A surface rich in lysine and arginine poses a chemical problem: its charges sit on flexible side chains that are already comfortable in water, so a binder must repay the cost of displacing that water. Here the surface belongs to a zinc ribbon domain-containing protein, and the binder is a 90-residue helical minibinder.

Target sequence: MTEGTRFKVYCSQCREKVELPAPEFRLALGASRERTFYSFTCPACGASVRKIAGEKIVAALTAAGVHTMRLLPVDG

Starting binder: SFKRKLLDILDDLIEALDGPEARREARALKRELKRNPPSKRFFRKVARHLRKWRRQGEDVLDYIEMFRDALEEAGKPEELAAFEAELANN

The site spans the target's strand residues Y10, R15, K17 and K51, and the stretch from G54 to I57 where a loop enters a helix. The binder meets it mainly with helix 4 and the preceding loop. All structures and binding effects described here come from a computer model, and none has been measured.

## Position 56

Q: The binder's Q56, in helix 3, makes no steady contact with the target. What does Q56→S do?

A: Predicted affinity increases, and this variant becomes the best design so far. Serine makes no steady contact either, so the contacts at this position do not explain the gain.

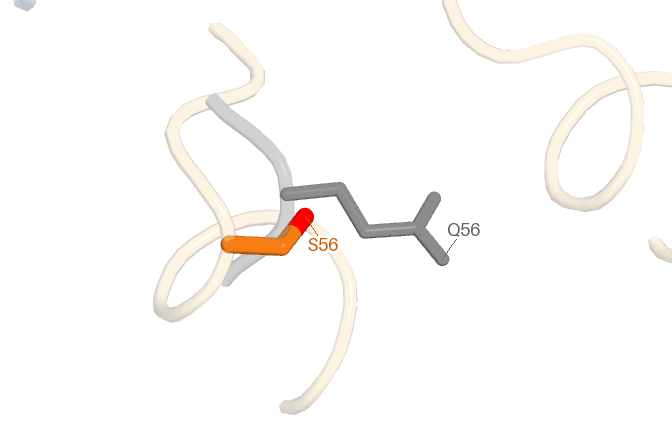
Q56→S, with no target residue near enough to draw; in the close-ups, old side chains are gray, new ones orange and target residues blue. These views use one predicted model apiece and draw its polar contacts as dashes; the description keeps to bonds found in a majority of the models.

## Position 84

Q: The binder's E84, in helix 5, also lacks a steady target contact. What follows from E84→L?

A: Predicted affinity stays about the same, and the edit is not kept. Leucine finds no partner, which probably explains why the lost charge matters little.

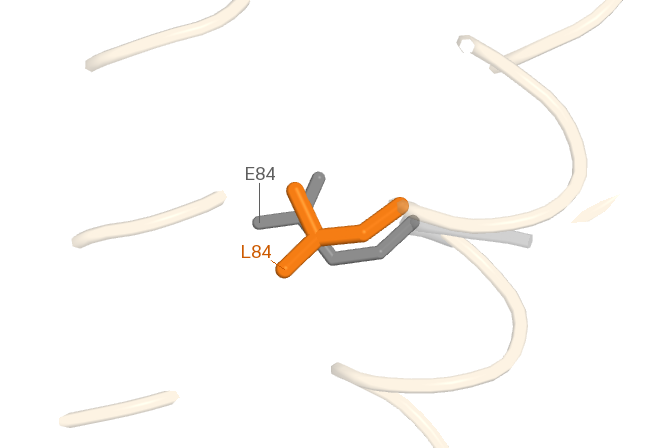
E84→L, with no target residue close enough to show.

## Positions 57 and 58

Q: In the binder's loop, G57 grazes target R33 and K56, while E58 forms a salt bridge with K56. How does G57→L + E58→H fare?

A: Predicted affinity decreases sharply, so both edits are dropped. L57 only brushes target K56, H58 rests against K56 and I57 without a salt bridge, and binder E65 stops packing against target K51. Losing the charge, or glycine's backbone freedom, may shift the loop.

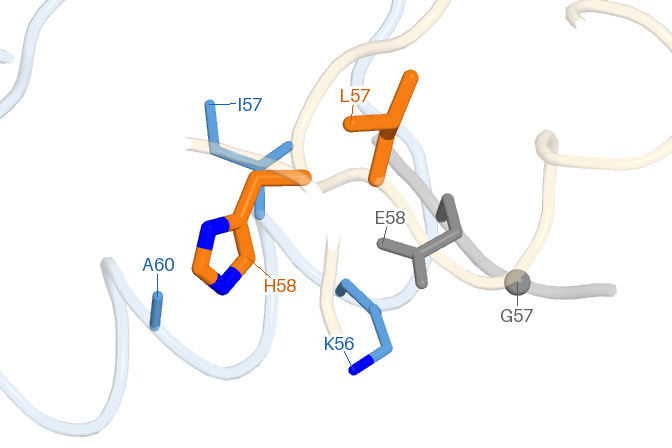
G57→L + E58→H near target K56, I57 and A60, with the old binder laid onto the new pose.

## Positions 18, 62 and 73

Q: Binder D18 pairs with target K56, and binder E73 with R15. Binder D62 hydrogen-bonds to the target's Y10 backbone and to Y38, and pairs with K51. What about D18→E + D62→E + E73→M?

A: There is a large decrease in predicted affinity, and the variant is discarded. The model cannot place it confidently. A longer acid at 62 may overshoot its partners, and methionine cannot form a salt bridge, but the effects are not separable.

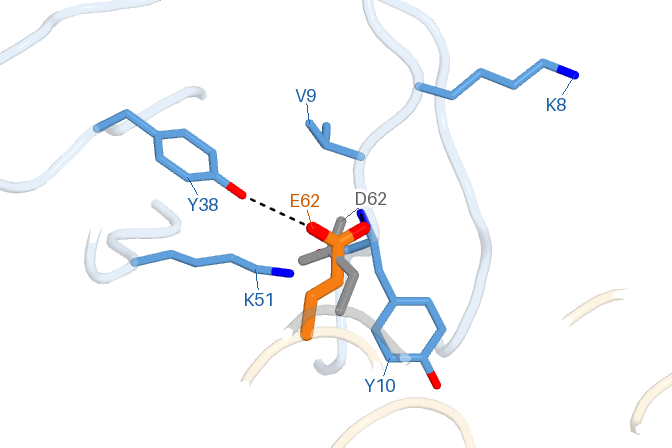
D62→E near target Y10, Y38 and K51.

## Positions 12, 61 and 65

Q: Binder D12 pairs with target K17, and binder L61 leans on K51. Binder E65 lies against target Y10 and forms a salt bridge with K51. What happens with D12→N + L61→Y + E65→A?

A: Predicted affinity decreases steeply, and nothing is retained. No reliable pose emerges. Removing acids opposite lysines is a plausible cause, as is crowding by the tyrosine.

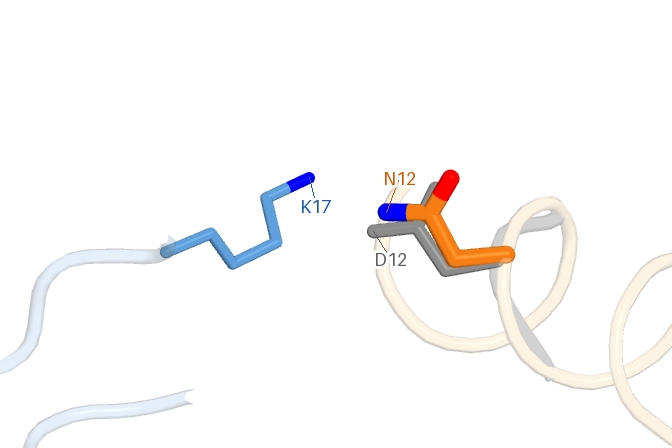
D12→N beside target K17, with the variant laid onto the earlier design's pose.

## Positions 18 and 73

Q: Binder D18 and E73 form salt bridges with target K56 and R15, respectively. What is the effect of D18→W + E73→H?

A: The variant is rejected, with a large decrease in predicted affinity. Its placement is uncertain. Aromatic rings can stack against positive groups, but here they apparently cannot replace the acids.

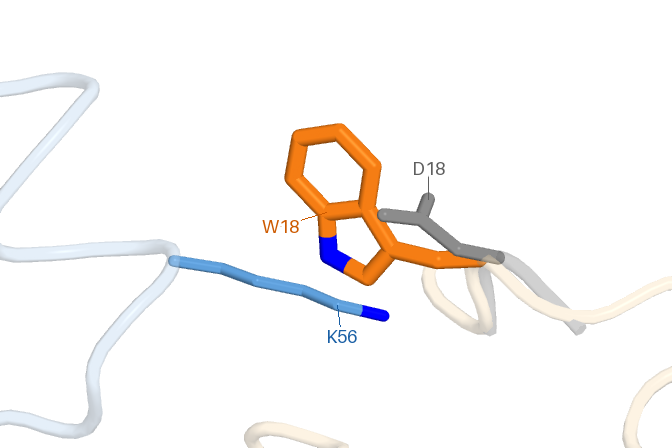
D18→W beside target K56, with the variant superimposed on the earlier pose.

## Positions 62 and 65

Q: Binder D62 and E65 both lie against target Y10 and pair with K51. Where does D62→N + E65→R lead?

A: Predicted affinity decreases greatly, and neither edit stays. The model finds no convincing arrangement. Target K51 would lose its acidic partners and face a positive charge, so repulsion is a reasonable inference.

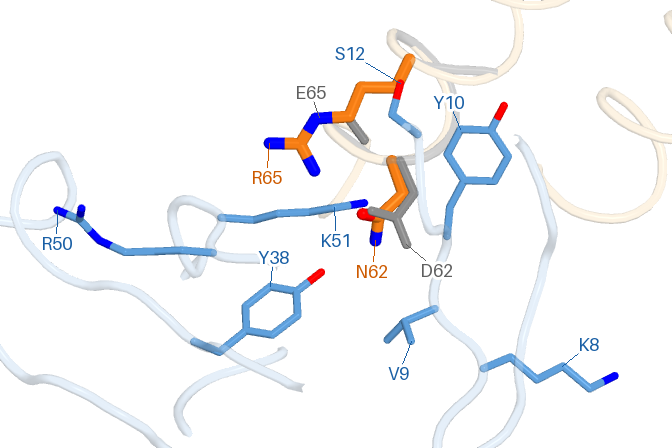
D62→N + E65→R near target Y10, Y38 and K51, with the variant laid onto the earlier pose.

## Positions 59 and 61

Q: The binder's loop residue D59 hydrogen-bonds to the backbone of target G54, K56 and I57, and binder L61 touches K51. What does D59→N + L61→K give?

A: It gives a large decrease in predicted affinity and is set aside, with no dependable pose. Aspartate suits the free backbone NH groups at the start of a helix, and neutral asparagine probably caps them less well. The new lysine may also repel target K51.

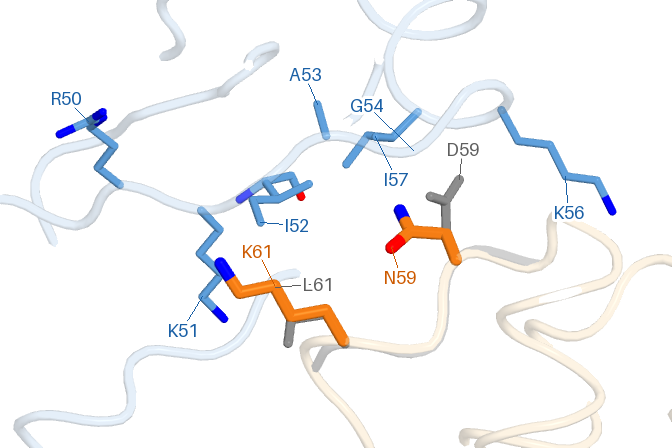
D59→N + L61→K near target K51, G54, K56 and I57, with the variant placed on the earlier pose.

## Positions 58 and 59

Q: Binder E58 pairs with target K56, next to the backbone hydrogen bonds of binder D59. How about E58→N + D59→I?

A: Predicted affinity decreases by a wide margin, and the edits are dropped. The binding geometry is unresolved. Isoleucine's side chain cannot accept hydrogen bonds, so the target's helix would lose its cap along with a nearby salt bridge.

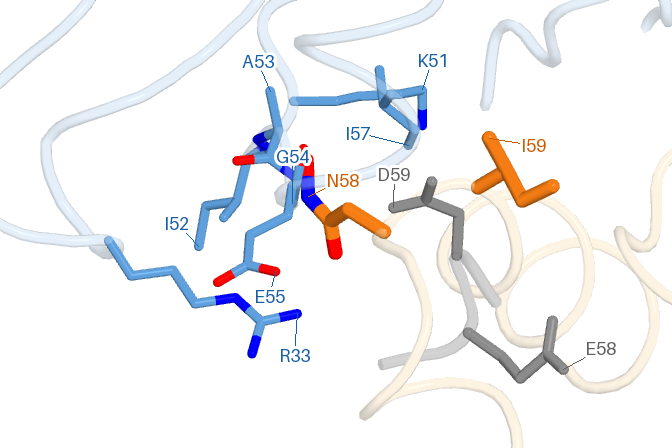
E58→N + D59→I near target G54, E55 and I57.

## Positions 18 and 58

Q: Binder D18 and E58 both form salt bridges with target K56. What comes of D18→Y + E58→D?

A: Predicted affinity decreases, and the variant is not kept. Y18 still packs against the lysine, while D58 hardly reaches it. Neither forms a salt bridge, which likely accounts for the loss.

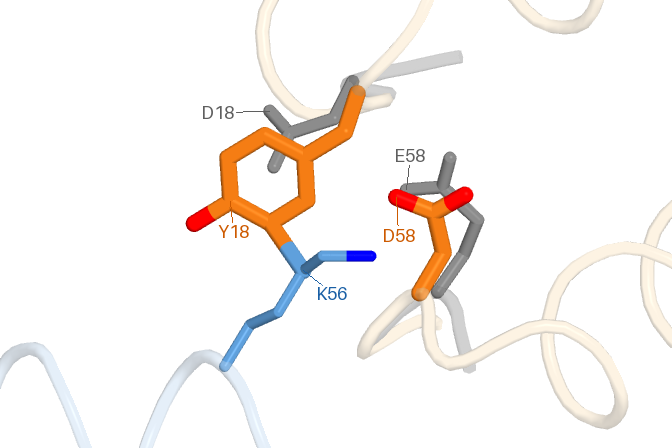
D18→Y + E58→D around target K56.

## Positions 12, 18 and 58

Q: Binder D12 pairs with target K17, and binder D18 and E58 with K56. What does D12→L + D18→R + E58→N do?

A: A steep decrease in predicted affinity rules this variant out. It has no trustworthy pose. The target's lysines would lose acidic partners, and the arginine may repel K56.

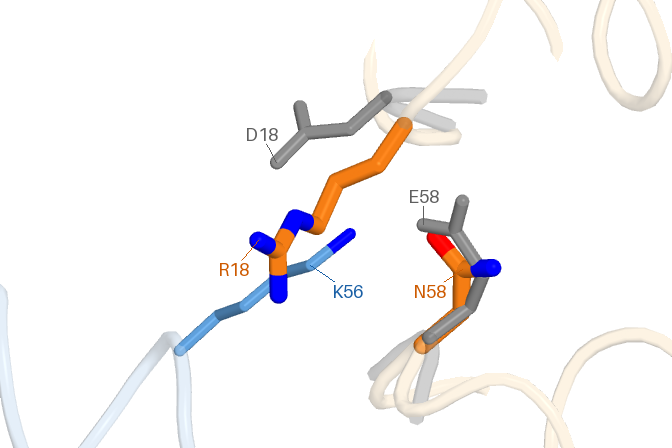
D18→R + E58→N near target K56, with the variant laid onto the earlier pose.

## Positions 61, 69 and 72

Q: Binder L61 touches target K51. Binder D69 hydrogen-bonds to target Y10 and S12 and, like binder E72, pairs with R15. What follows from L61→A + D69→E + E72→D?

A: Predicted affinity decreases sharply, so none is adopted. The model cannot settle on a pose. Charge is unchanged, which suggests that the reach of the acids matters, although lost leucine packing could also be responsible.

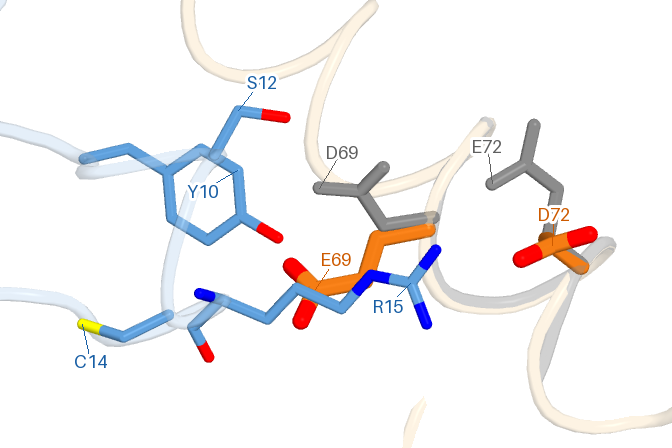
D69→E + E72→D near target Y10, S12 and R15, with the variant superimposed on the earlier pose.

## Position 73

Q: Binder E73 forms a salt bridge with target R15. What happens with E73→Q alone?

A: Predicted affinity decreases, and glutamate stays. Glutamine packs against the arginine but forms no salt bridge. Because the two side chains are nearly the same shape, this is good evidence that the charge contributes.

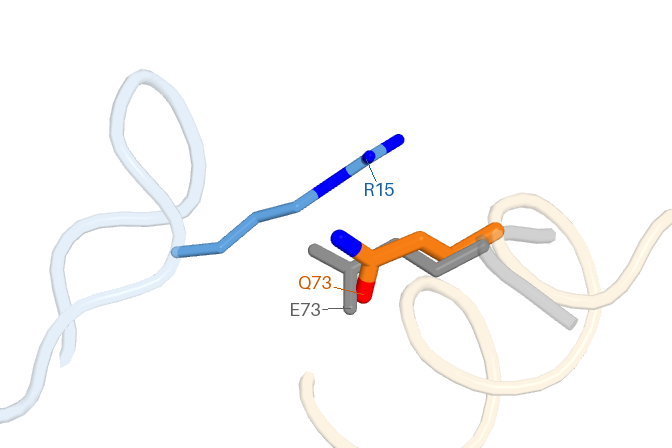
E73→Q beside target R15.

## Positions 40, 61 and 77

Q: Binder L61 rests on target K51, while K40 in the binder's helix 3 and P77 in its helix 5 have no steady target contacts. How does K40→P + L61→Q + P77→A fare?

A: Predicted affinity increases, and all three edits enter the best design so far. Q61 still packs against target K51, P40 and A77 make no steady contact, and binder G57 gains a backbone-to-backbone hydrogen bond with target E55. Glutamine may suit these charged surroundings, or the other edits may adjust the fold; none can be credited alone.

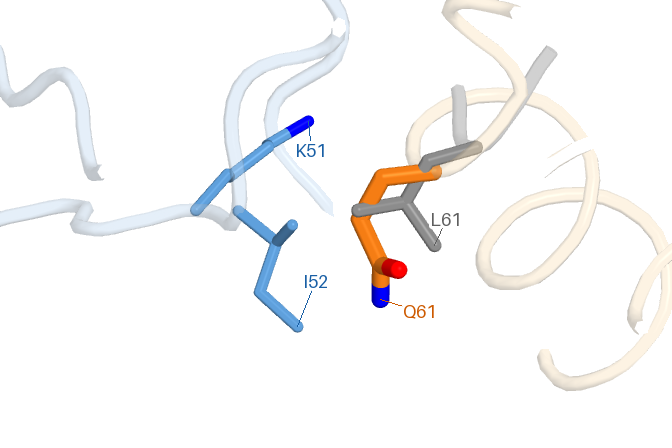
L61→Q beside target K51 and I52.

## Positions 61, 69 and 73

Q: Binder Q61 touches target K51, binder D69 engages Y10 and R15, and binder E73 now only grazes R15. What about Q61→L + D69→W + E73→R?

A: The decrease in predicted affinity is large, and the variant is dropped. No confident placement is found. Leucine at 61 was compatible with the pose earlier, so suspicion falls on the bulk and positive charge introduced opposite target R15.

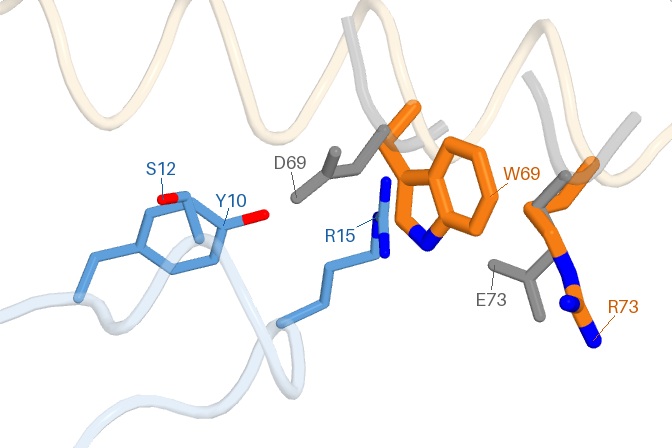
D69→W + E73→R near target Y10, S12 and R15.

## Position 54

Q: R54, in the binder's helix 3, lightly touches target R33 and I52. What is the effect of R54→M?

A: Predicted affinity decreases, so arginine remains. Methionine has no steady target contact. Arginine's longer reach may help, although such light contacts explain the loss only weakly.

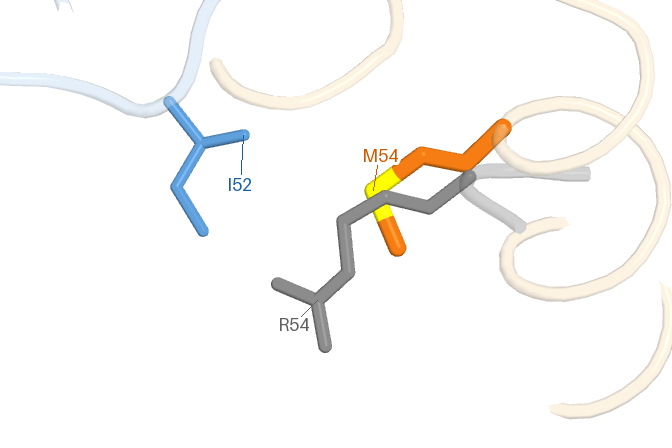
R54→M near target I52.

## Positions 12 and 71

Q: D12, in the binder's helix 1, pairs with target K17, and binder L71 has no steady target contact. What does D12→E + L71→I give?

A: With an increase in predicted affinity, this becomes the best design so far. E12 keeps the salt bridge, and I71 makes no steady contact. Glutamate may reach the lysine more comfortably and generally suits helices better, but isoleucine could contribute through the binder's own packing.

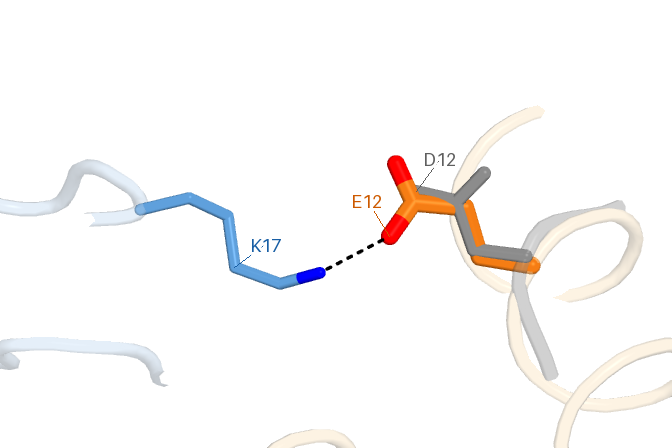
D12→E beside target K17.

## Positions 12, 72 and 73

Q: Binder E12 pairs with target K17, and binder E72 and E73 with R15. Where does E12→D + E72→N + E73→A lead?

A: Predicted affinity decreases, and the glutamates stay. D12 preserves its salt bridge, but N72 loses steady contact and A73 scarcely meets the arginine. Weaker pairing with target R15 is the likely cause, though the reversal at 12 may add to it.

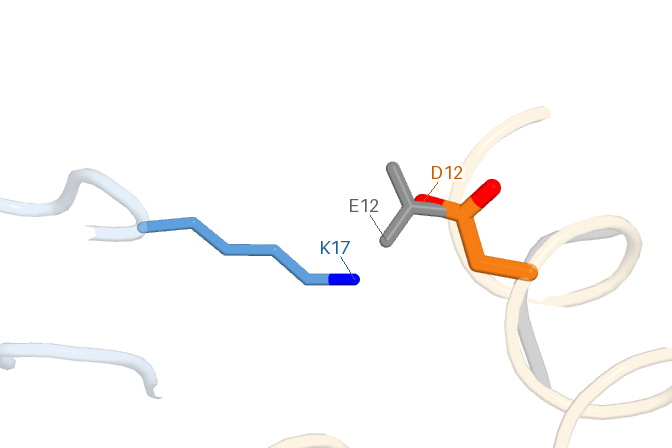
E12→D beside target K17.

## Positions 16 and 55

Q: Binder A16, in helix 1, makes a backbone hydrogen bond to target K56, and binder R55 brushes target R33 and E34. What comes of A16→E + R55→N?

A: Predicted affinity is essentially unchanged, and the edits are not carried forward. E16 keeps the hydrogen bond and adds a salt bridge to target K56, while N55 only grazes R33. The bridge may barely repay its cost in displaced water, or the other edit may offset it.

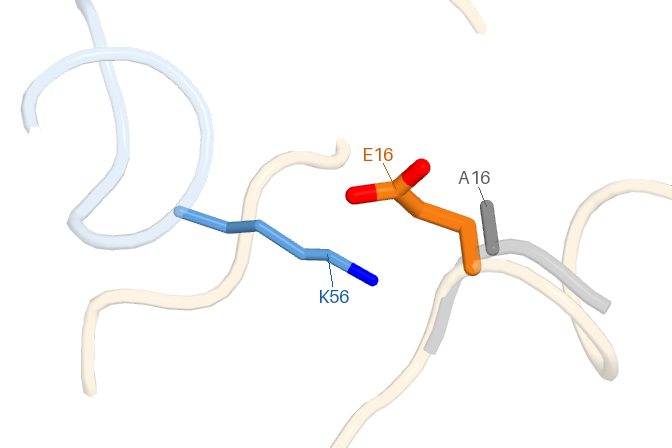
A16→E beside target K56.

## What this target wants

The best design overall carries D12→E + K40→P + Q56→S + L61→Q + L71→I + P77→A. Its predicted affinity is far higher than the starting binder's, and its interface is modelled with confidence.

Final binder: SFKRKLLDILDELIEALDGPEARREARALKRELKRNPPSPRFFRKVARHLRKWRRSGEDVQDYIEMFRDAIEEAGKAEELAAFEAELANN

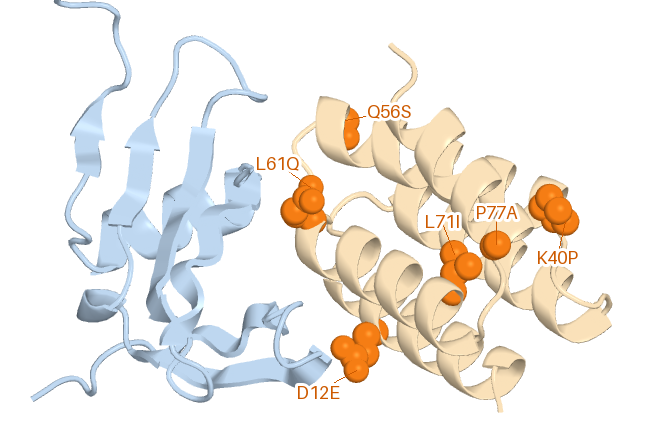
The final complex, with the target pale blue, the binder pale orange and side chains that differ from the start as orange spheres.

The predictions favor an acidic face with side chains of the appropriate length. Binder D59 caps the target's backbone at G54, K56 and I57. Binder D62 and E65 engage Y10 and K51, D69 links Y10, S12 and R15, and E72 and E73 also pair with R15. Binder E12 meets K17. Among these acids, only E73 was tested alone, so support for the others rests on contacts and combined edits.

Around them, the modelled interface uses binder M66 to pack against target Y10 and K17, Q61 against K51, and R54 against I52, while binder G57 makes a backbone hydrogen bond with target E55. Binder D18 and E58 are worth keeping too: variants that changed them lost predicted affinity, although neither shows a steady contact in the final complex.

The predictions argue against neutralizing these acids, replacing them with bulky residues, or placing positive charges opposite target R15, K51 and K56. Swapping aspartate and glutamate is not automatically safe, and an extra salt bridge does not guarantee a predicted gain.